# Reshaping an antibody against a Pseudoalteromonas DUF4878 protein

Our target, a DUF4878 domain-containing protein from Pseudoalteromonas: MSYIRSMLIATCALFLMACGDDGPDIKGDTNTPEFAAITFFHAMYNDQDLEKVMEMSTPKLARIIQSYGSTKQFARNVINMQFDSVNLEVDQTSRSVRKIYGDNATITLIFSGQLNGNKVDDMRSIKLIKVKSTWFVEKIIDDPYGR

Our starting antibody Fv: VH: DVQLQESGPSLVKPSQTLSLTCSVTGDSIIRSSWSWIRKFPGNRLEYMGYVDSEGNQYYNPSLKSRISITRDTSKNQYYLDLNSVTTEDTATYYCANNSLSYWGQGTLVTVSA VL: DIVLTQSPATLSVTPGNSVSLSCRASQSVGFALHWYQQKSHESPRLLIKYASELVSGIPSRFSGSGSGTDFTLSINSVETEDFGMYFCQQSSQLPKTFGGGTKLEIK

The two are predicted to dock like this:
């Protein structure tokens, strides 16, 4: 469901390009906290791209990620989740956990993935902040039960 | 500025092992995952697998148990071994980071008697 | 494996005209769809990542759209250096897979 909403945003931005003022690039339709959160975890798990993950993080989170030396070490020790590959969706059944207040957002993601041939599912809430029109991951909120 | 360069023989006989080296400069290989990709005649690209930051591997099931990807962090290199090759393994072989954003220039390997 | 089907296989265009290249996935890949250009005797060059994110240094005449199963690469006002092969690639599931390519050639 989340990709359908994001696709509609991208499609609407294309059709609204003529209605857009002198403002931001038409790619601003992908400038959402949902897109930032999804792409952050795709880069972490599906690409193992440390540089991209740090680029999408606040400076404080990026320093923490860098101190672990790799996406695998950060994911294992800080997030307590590992995947060989993962599909990510915004949890639309819990609208109370999707909160956007100005430049702050909290998004709940559903992780559906594989690890060593086994299905692994989990959830996390992601805190993001917007800085100069770009959303950055600030914090990954742990579940006390390992979810 | 990350650069990758493939090296190894350009001709391999059937049933032998194809062995390639990727030399990485401008970044340390211990912090990321590194991949091999090949392009067959006719423009078909195949992702072969990766070695990750912990030295663990993923291999495309299409290569079954013929593939091995290893690394030497002291040389900043990683390697492809493909066993029991046939003429169908003739391709241009590329090394790349695992996000496939940085690629080597490629090396053509021909498998021929 | 996720199959990516690119169409058309060959696209002939006069420089200055605009074109769109299609990539269709056999199942949803979300936004994990990327576009590459490959010219003769060169390695693939990443143009667009995550469906629509233009890579730094790539001309703004390139753009991408789509999510899920249907994706489009658009080139506004094709230039002579744009001729070559274009591939889509998904990173949603292992193994990563590529489309069969679209050859962009001068009309």
């Amino acid at each position: 469901m989340s990709y359908i909403r994001s696709m509609l945003i991208a499609t609407c931005a294309l059709f609204l390009m003529a209605c857009g003022d002198d403002g931001p690039d038409i790619k601003g339709d992908t400038n959402t906290p949902e897109f930032a959160a999804i792409t952050f975890f795709h880069a972490m798990y599906n690409d193992q791209d440390l540089e991209k993950v740090m680029e999408m993080s606040t400076p404080k989170l990026a320093r923490i990620i860098q101190s672990y030396g790799s996406t695998k070490q950060f994911a294992r020790n800080v997030i307590n989740m590992q995947f060989d590959s993962v599909n990510l969706e915004v949890d639309q059944t819990s609208r109370s956990v999707r909160k956007i207040y100005g430049d702050n957002a909290t998004i709940t993601l559903i992780f559906s993935g594989q690890l060593n041939g086994n299905k692994v599912d989990d959830m996390r809430s992601i805190k993001l902040i917007k800085v100069k029109s770009t959303w950055f991951v600030e914090k990954i909120i742990d579940d006390p039960y390992g979810r | 500025d990350v650069q990758l360069q493939e090296s190894g023989p350009s001709l391999v006989k059937p049933s032998q092992t194809l062995s390639l080296t990727c030399s990485v400069t401008g970044d340390s290989i211990i912090r990321s995952s590194w991949s091999w990709i090949r392009k067959f005649p006719g423009n078909r690209l195949e992702y072969m697998g990766y070695v990750d930051s912990e030295g663990n591997q993923y291999y495309n099931p299409s290569l079954k148990s013929r593939i091995s990807i290893t690394r030497d962090t002291s040389k900043n290199q990683y390697y492809l071994d493909l066993n029991s090759v046939t003429t169908e393994d003739t391709a241009t072989y590329y090394c790349a980071n695992n996000s496939l954003s940085y690629w080597g220039q490629g090396t053509l390997v021909t498998v021929s008697a | 494996d996720i199959v990516l089907t690119q169409s058309p296989a060959t696209l002939s265009v006069t420089p200055g005209n605009s074109v769109s290249l299609s990539c269709r996935a056999s199942q949803s890949v979300g936004f994990a769809l990327h576009w590459y250009q490959q010219k003769s005797h060169e390695s693939p060059r990443l143009l667009i990542k995550y469906a629509s994110e233009l890579v730094s240094g790539i001309p703004s005449r390139f753009s991408g759209s789509g999510s899920g199963t249907d994706f489009t690469l658009s080139i506004n006002s094709v230039e002579t250096e744009d001729f070559g092969m274009y591939f889509c690639q998904q990173s949603s599931q292992l193994p990563k897979t590529f489309g069969g390519g679209t050859k962009l050639e001068i009309k």

Antibody residues carry H: or L: for the heavy or light chain, numbered sequentially along each; unprefixed residues are the target's. All structures and binding effects here were predicted, so they may be mistaken.

Let's look at the site. The heavy chain met the target's Asp47–Asp49 stretch and a patch around Lys72 and Arg76. The light chain lay against the helix bearing Phe35, Thr39 and His42, and reached a strand at Asp84–Asn87. Each variant was built from the running best and compared with it.

## L:S28D and L:S92M

We made two changes, L:S28D and L:S92M, and the predicted outcome was a steep decline in binding. L:Ser28 had made no stable contact, while L:Ser92 had grazed Asn46 and the strand. The variant could not be placed reliably, leaving the responsible mutation unknown.

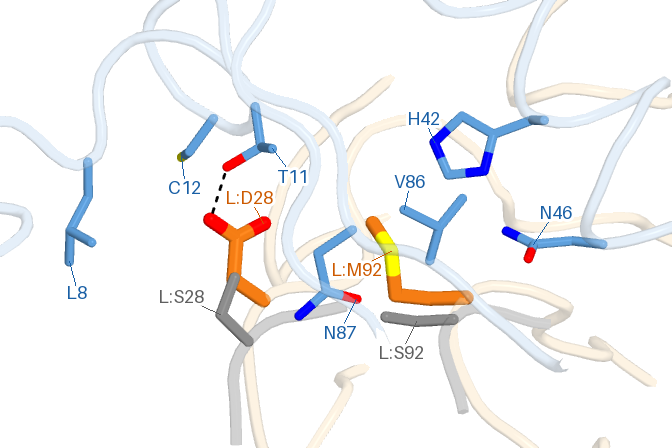
L:S28D and L:S92M with His42, Asn46, Val86 and Asn87; close-ups show old side chains in gray, new ones in orange and target residues in blue. Here and below, any dashes link polar atoms that lie close in one sampled model; the text follows the consensus of the predictions, so the two can differ.

## H:N98L and L:F31Y

Here was the deal with H:N98L and L:F31Y: predicted binding was far worse. H:Asn98 had hydrogen-bonded to Gln48 and the Asp47 backbone, which leucine's side chain cannot do. But L:Phe31, resting against Phe35, also gained a hydroxyl, and no dependable complex emerged to separate the effects.

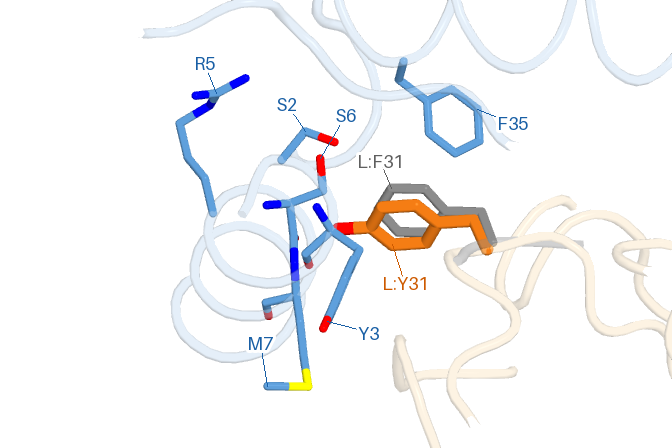
L:F31Y with Phe35, laid onto the earlier pose.

## H:R31L, L:F31K and L:L94S

Through H:R31L, L:F31K and L:L94S, modelled affinity fell sharply. H:Arg31 had only brushed the target, but L:Phe31 had leaned on Phe35, and L:Leu94 on Asp84 and Ser85. Trading two hydrophobic side chains for polar ones may have cost packing, though the variant's placement was uncertain.

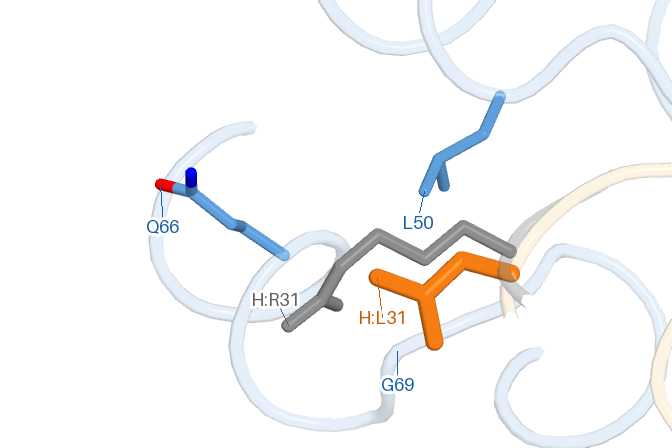
H:R31L with Leu50, Gln66 and Gly69, laid onto the earlier pose.

## H:Y102T and L:K49Y

Swapping in H:Y102T and L:K49Y gave a much weaker predicted binder, with no convincing pose. H:Tyr102 had skimmed Glu51, and the framework's L:Lys49 had sat near the like-charged Lys52. Those contacts did not explain the loss.

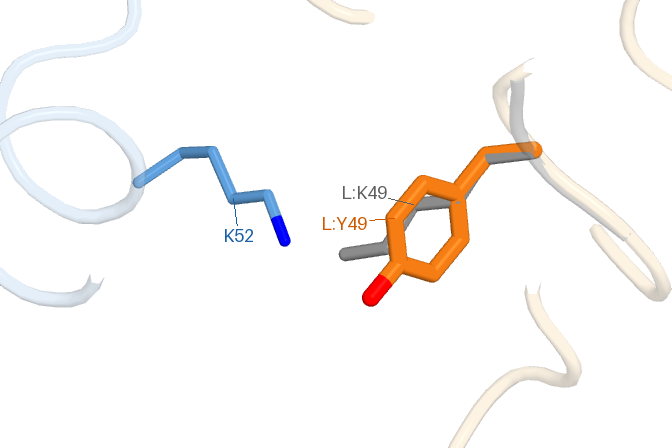
L:K49Y with Lys52, laid onto the earlier pose.

## H:E54Y

We changed one residue, H:E54Y, and the computed outcome was a large decline. The glutamate had formed a salt bridge with Arg76 and a hydrogen bond with Gln73. Tyrosine found no reliable arrangement, suggesting that this basic patch needed an acidic partner.

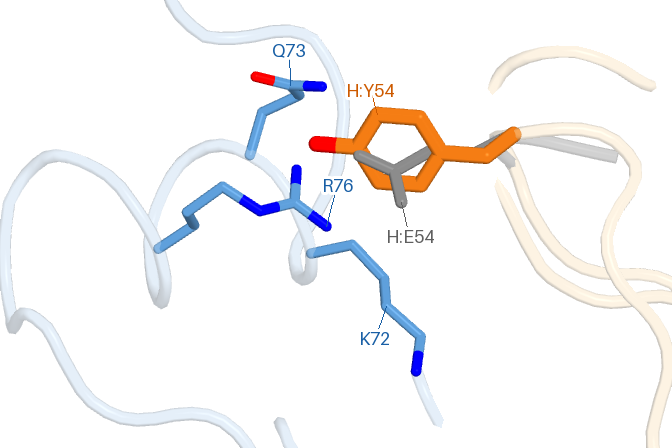
H:E54Y with Lys72, Gln73 and Arg76, laid onto the earlier pose.

## H:S99L

As for H:S99L, it was predicted to bind far worse. The serine had nestled against Asp47 and Asp49, hydrogen-bonding to the latter. Leucine probably put too much nonpolar bulk beside two carboxylates, and the complex never settled. Our starting design remained the running best.

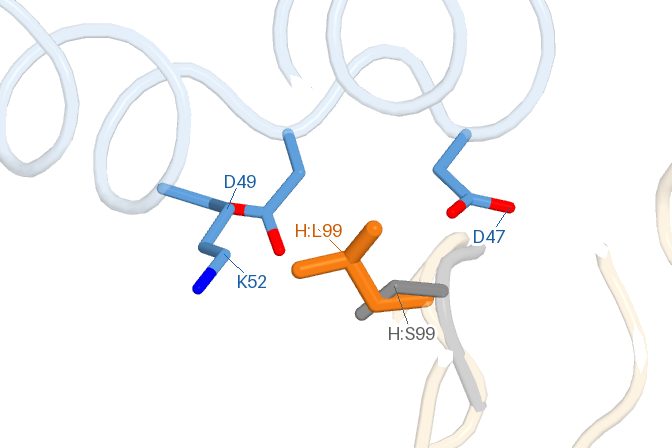
H:S99L with Asp47, Asp49 and Lys52, laid onto the earlier pose.

## H:S32N

Through H:S32N, predicted affinity rose. Serine had made only glancing contact with Gln48, whereas asparagine hydrogen-bonded to the Leu50 backbone. Its amide apparently supplied the necessary reach, and this became the running best.

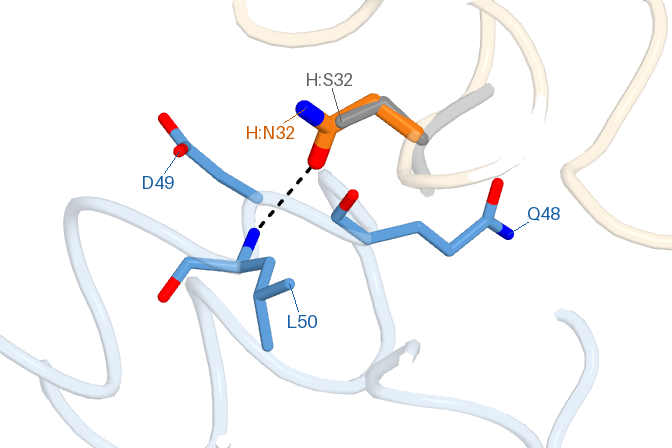
H:S32N with Gln48, Asp49 and Leu50.

## H:S33L, L:F31Y and L:Y50P

Swapping in H:S33L, L:F31Y and L:Y50P left a far weaker modelled binder, in a different pose. H:Leu33 met Arg76 and Gln82 instead of Gln48. Both light-chain positions left Phe35 for the region around Ile64, and the hydrogen bond from L:Tyr50 to Asp47 vanished. Any of the three could have driven the move.

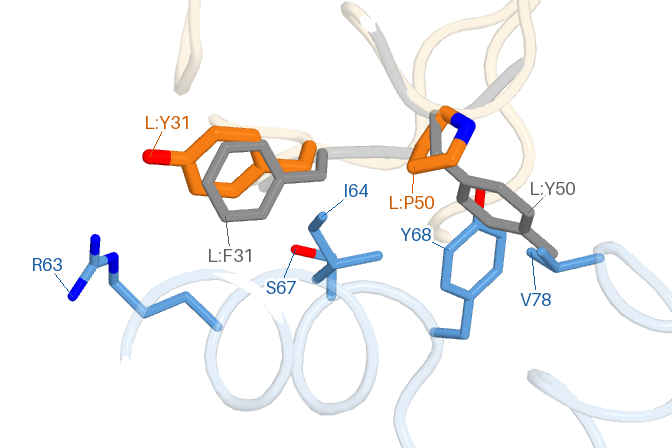
L:Y50P and L:F31Y with Arg63, Ile64 and Ser67, the old binder laid onto the new pose.

## H:N32Q

We made the change H:N32Q, and the predicted outcome was a decline. Glutamine lost the bond to the Leu50 backbone and merely grazed Gln48 and Asp49. With serine shorter and glutamine longer, asparagine seemed to have the fitting length.

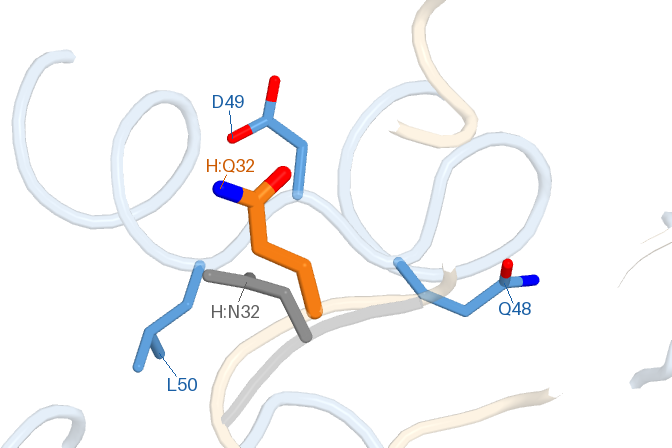
H:N32Q with Gln48, Asp49 and Leu50.

## L:F31W and L:S92Y

The story with L:F31W and L:S92Y was worse predicted binding. Tryptophan kept Phe35 and exchanged Ile26 for Thr30 and Ile38, while tyrosine lay against Asn87. L:Ser52 gained a hydrogen bond to Thr30, but positions L:91 and L:92 both lost backbone bonds to Asn46. Perhaps the larger rings displaced that loop.

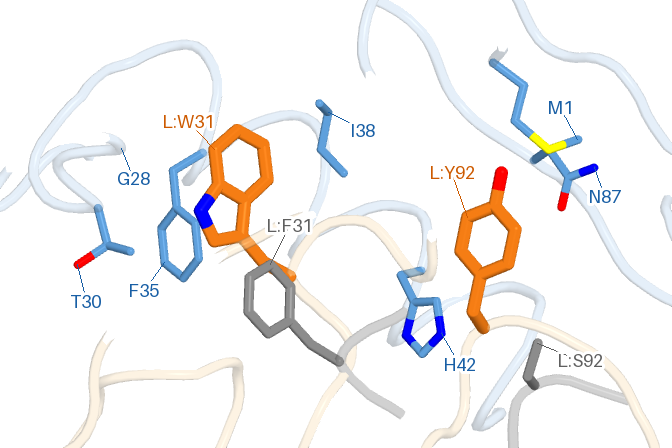
L:F31W and L:S92Y with Thr30, Phe35, Ile38 and Asn87.

## H:S33F

Through H:S33F, computed affinity plunged. Serine had sat snugly against Gln48 and hydrogen-bonded to it; with phenylalanine, no trustworthy complex formed. The ring was probably too large for the space.

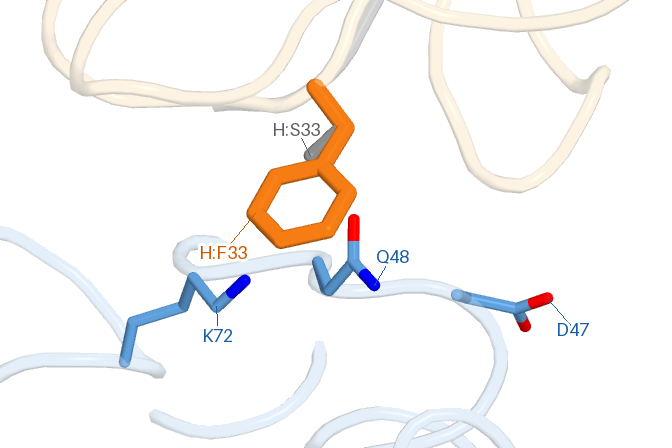
H:S33F with Asp47, Gln48 and Lys72, laid onto the earlier pose.

## L:Q93H

With L:Q93H swapped in, the antibody was expected to bind much like the running best. Neither residue touched the target consistently, which may explain the indifference. Glutamine stayed.

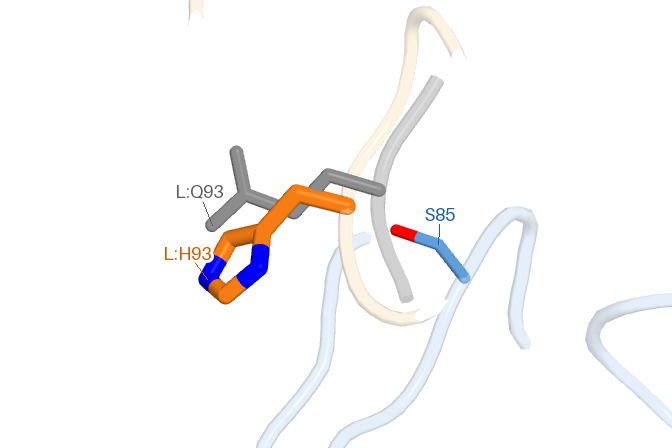
L:Q93H with Ser85.

## H:S33A, H:N56D and L:E53Q

We made three changes, H:S33A, H:N56D and L:E53Q, and the predicted outcome was an improvement. Alanine kept the packing against Gln48 without the hydrogen bond. Position H:56, previously unengaged, formed a salt bridge with Lys72, while L:Gln53 gave up the glutamate's bridge to Lys52 and settled against Phe35.

The pose shifted: H:Glu54 also paired with Lys72, although H:Asp52 lost its packing there. The acidic cluster plausibly helped, but no mutation was tested alone. All three were carried forward.

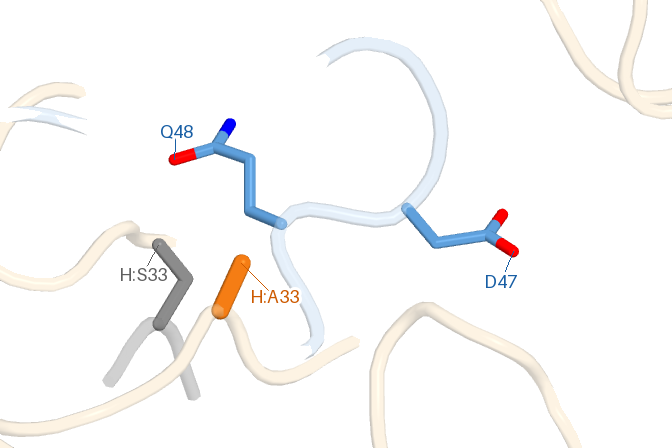
H:S33A with Asp47 and Gln48.

## L:S52P and L:S92N

Here was the deal with L:S52P and L:S92N: modelled binding was better. Both serines had been only lightly engaged. Proline now pressed its nonpolar ring against Thr30 and Phe35, asparagine hydrogen-bonded to Asn87, and H:Ser53 regained a bond to Ser70. Either mutation may have helped, and both joined the running best.

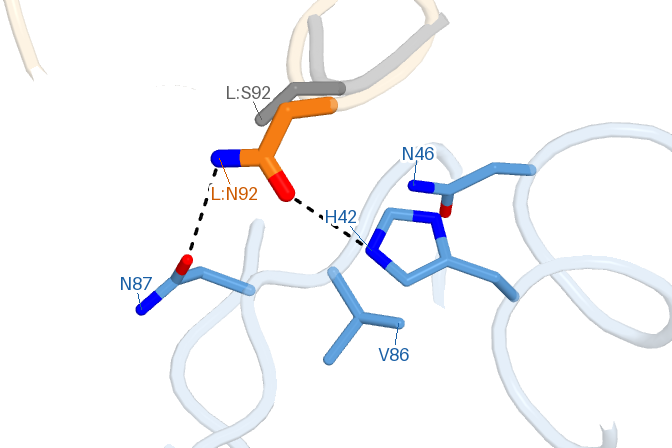
L:S92N with His42, Asn46, Val86 and Asn87.

## L:K49M

Through L:K49M, predicted affinity held about steady. Lysine had brushed Asp47, and methionine brushed Lys52. Charge seemed to matter little at this marginal contact, and lysine stayed.

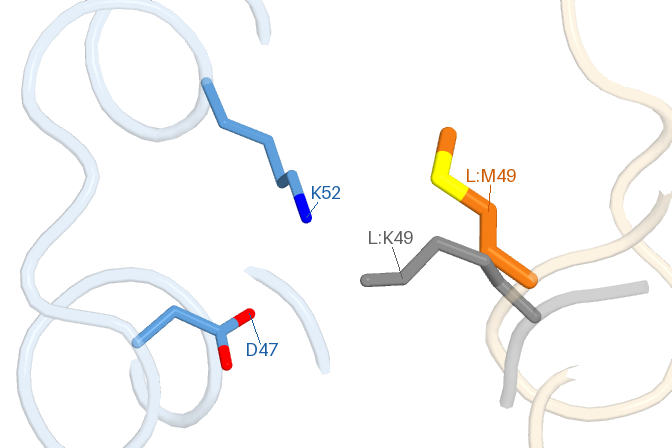
L:K49M with Asp47 and Lys52.

## H:S99N

Swapping in H:S99N gave a weaker predicted binder. Asparagine kept the Asp47 contact and the hydrogen bond to Asp49, but lost packing against Asp49. L:Asn92 gained a backbone bond to Asn46, while H:Arg31 let go of Leu50 and H:Ser53 of Ser70. Together with leucine's result, this suggested that size mattered as well as polarity.

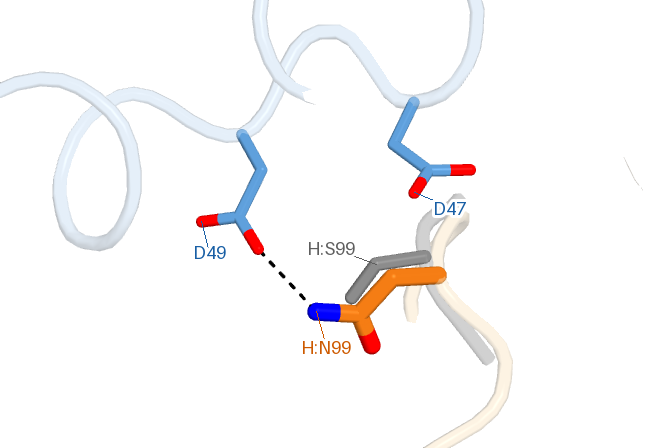
H:S99N with Asp47 and Asp49.

## L:Y50V

We made the change L:Y50V, and the computed outcome was essentially no change. Valine still touched Phe35 and Thr39, but lost His42 and the hydrogen bonds to Asp47 and the Ala43 backbone. L:Asn92 gained packing against Asn87. Those tyrosine bonds apparently added little overall, but the mutation was not kept.

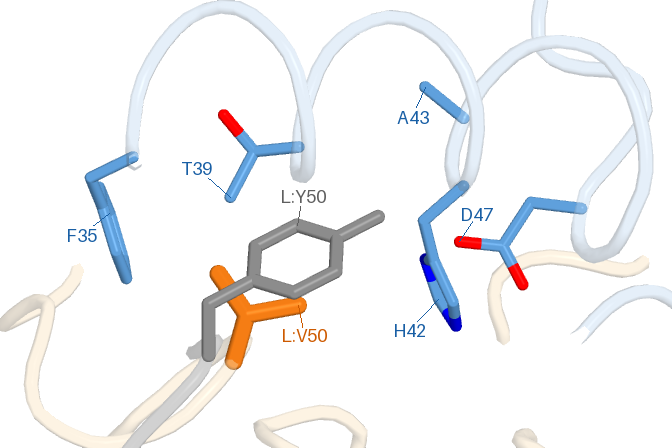
L:Y50V with Phe35, Thr39, His42, Ala43 and Asp47.

## The resulting design

The overall best carried H:S32N, H:S33A, H:N56D, L:S52P, L:E53Q and L:S92N. It was predicted to bind far better than the start, with a confidently modelled interface.

Its sequence: VH: DVQLQESGPSLVKPSQTLSLTCSVTGDSIIRNAWSWIRKFPGNRLEYMGYVDSEGDQYYNPSLKSRISITRDTSKNQYYLDLNSVTTEDTATYYCANNSLSYWGQGTLVTVSA VL: DIVLTQSPATLSVTPGNSVSLSCRASQSVGFALHWYQQKSHESPRLLIKYAPQLVSGIPSRFSGSGSGTDFTLSINSVETEDFGMYFCQQSNQLPKTFGGGTKLEIK

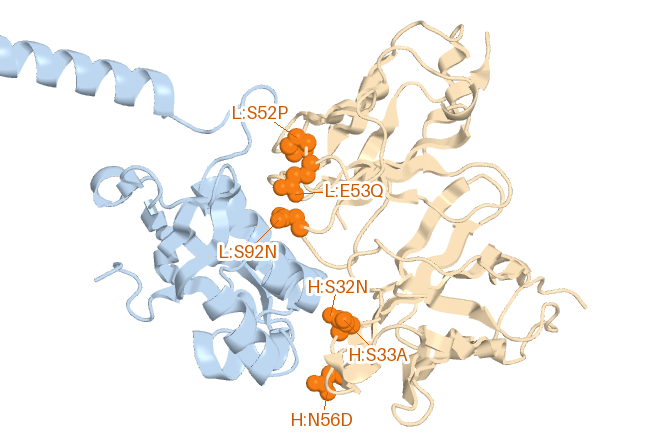
The whole final complex, target pale blue and binder pale orange, with side chains that differ from the start as orange spheres.

## What this target wanted

Around Asp47–Leu50, the predictions favored compact side chains: asparagine at H:32, a small residue at H:33 and serine at H:99. H:Asn98 and L:Lys96 also held Asp47. Facing Lys72 and Arg76, the favored design offered acids at H:52, H:54 and H:56, with the clearest evidence for H:Glu54.

On the light chain, it surrounded Phe35 with uncharged packing from L:Phe31, L:Pro52, L:Gln53 and L:Tyr50, where valine served about equally. L:Asn92 supplied an amide for Asn87, and L:Leu94 covered the neighbouring strand.

The predictions argued against bulk at H:33 or H:99, a longer amide at H:32, and tyrosine in place of the acid at H:54. Every variant replacing L:Phe31 also fared worse, though always alongside other mutations, so keeping that ring was the cautious choice.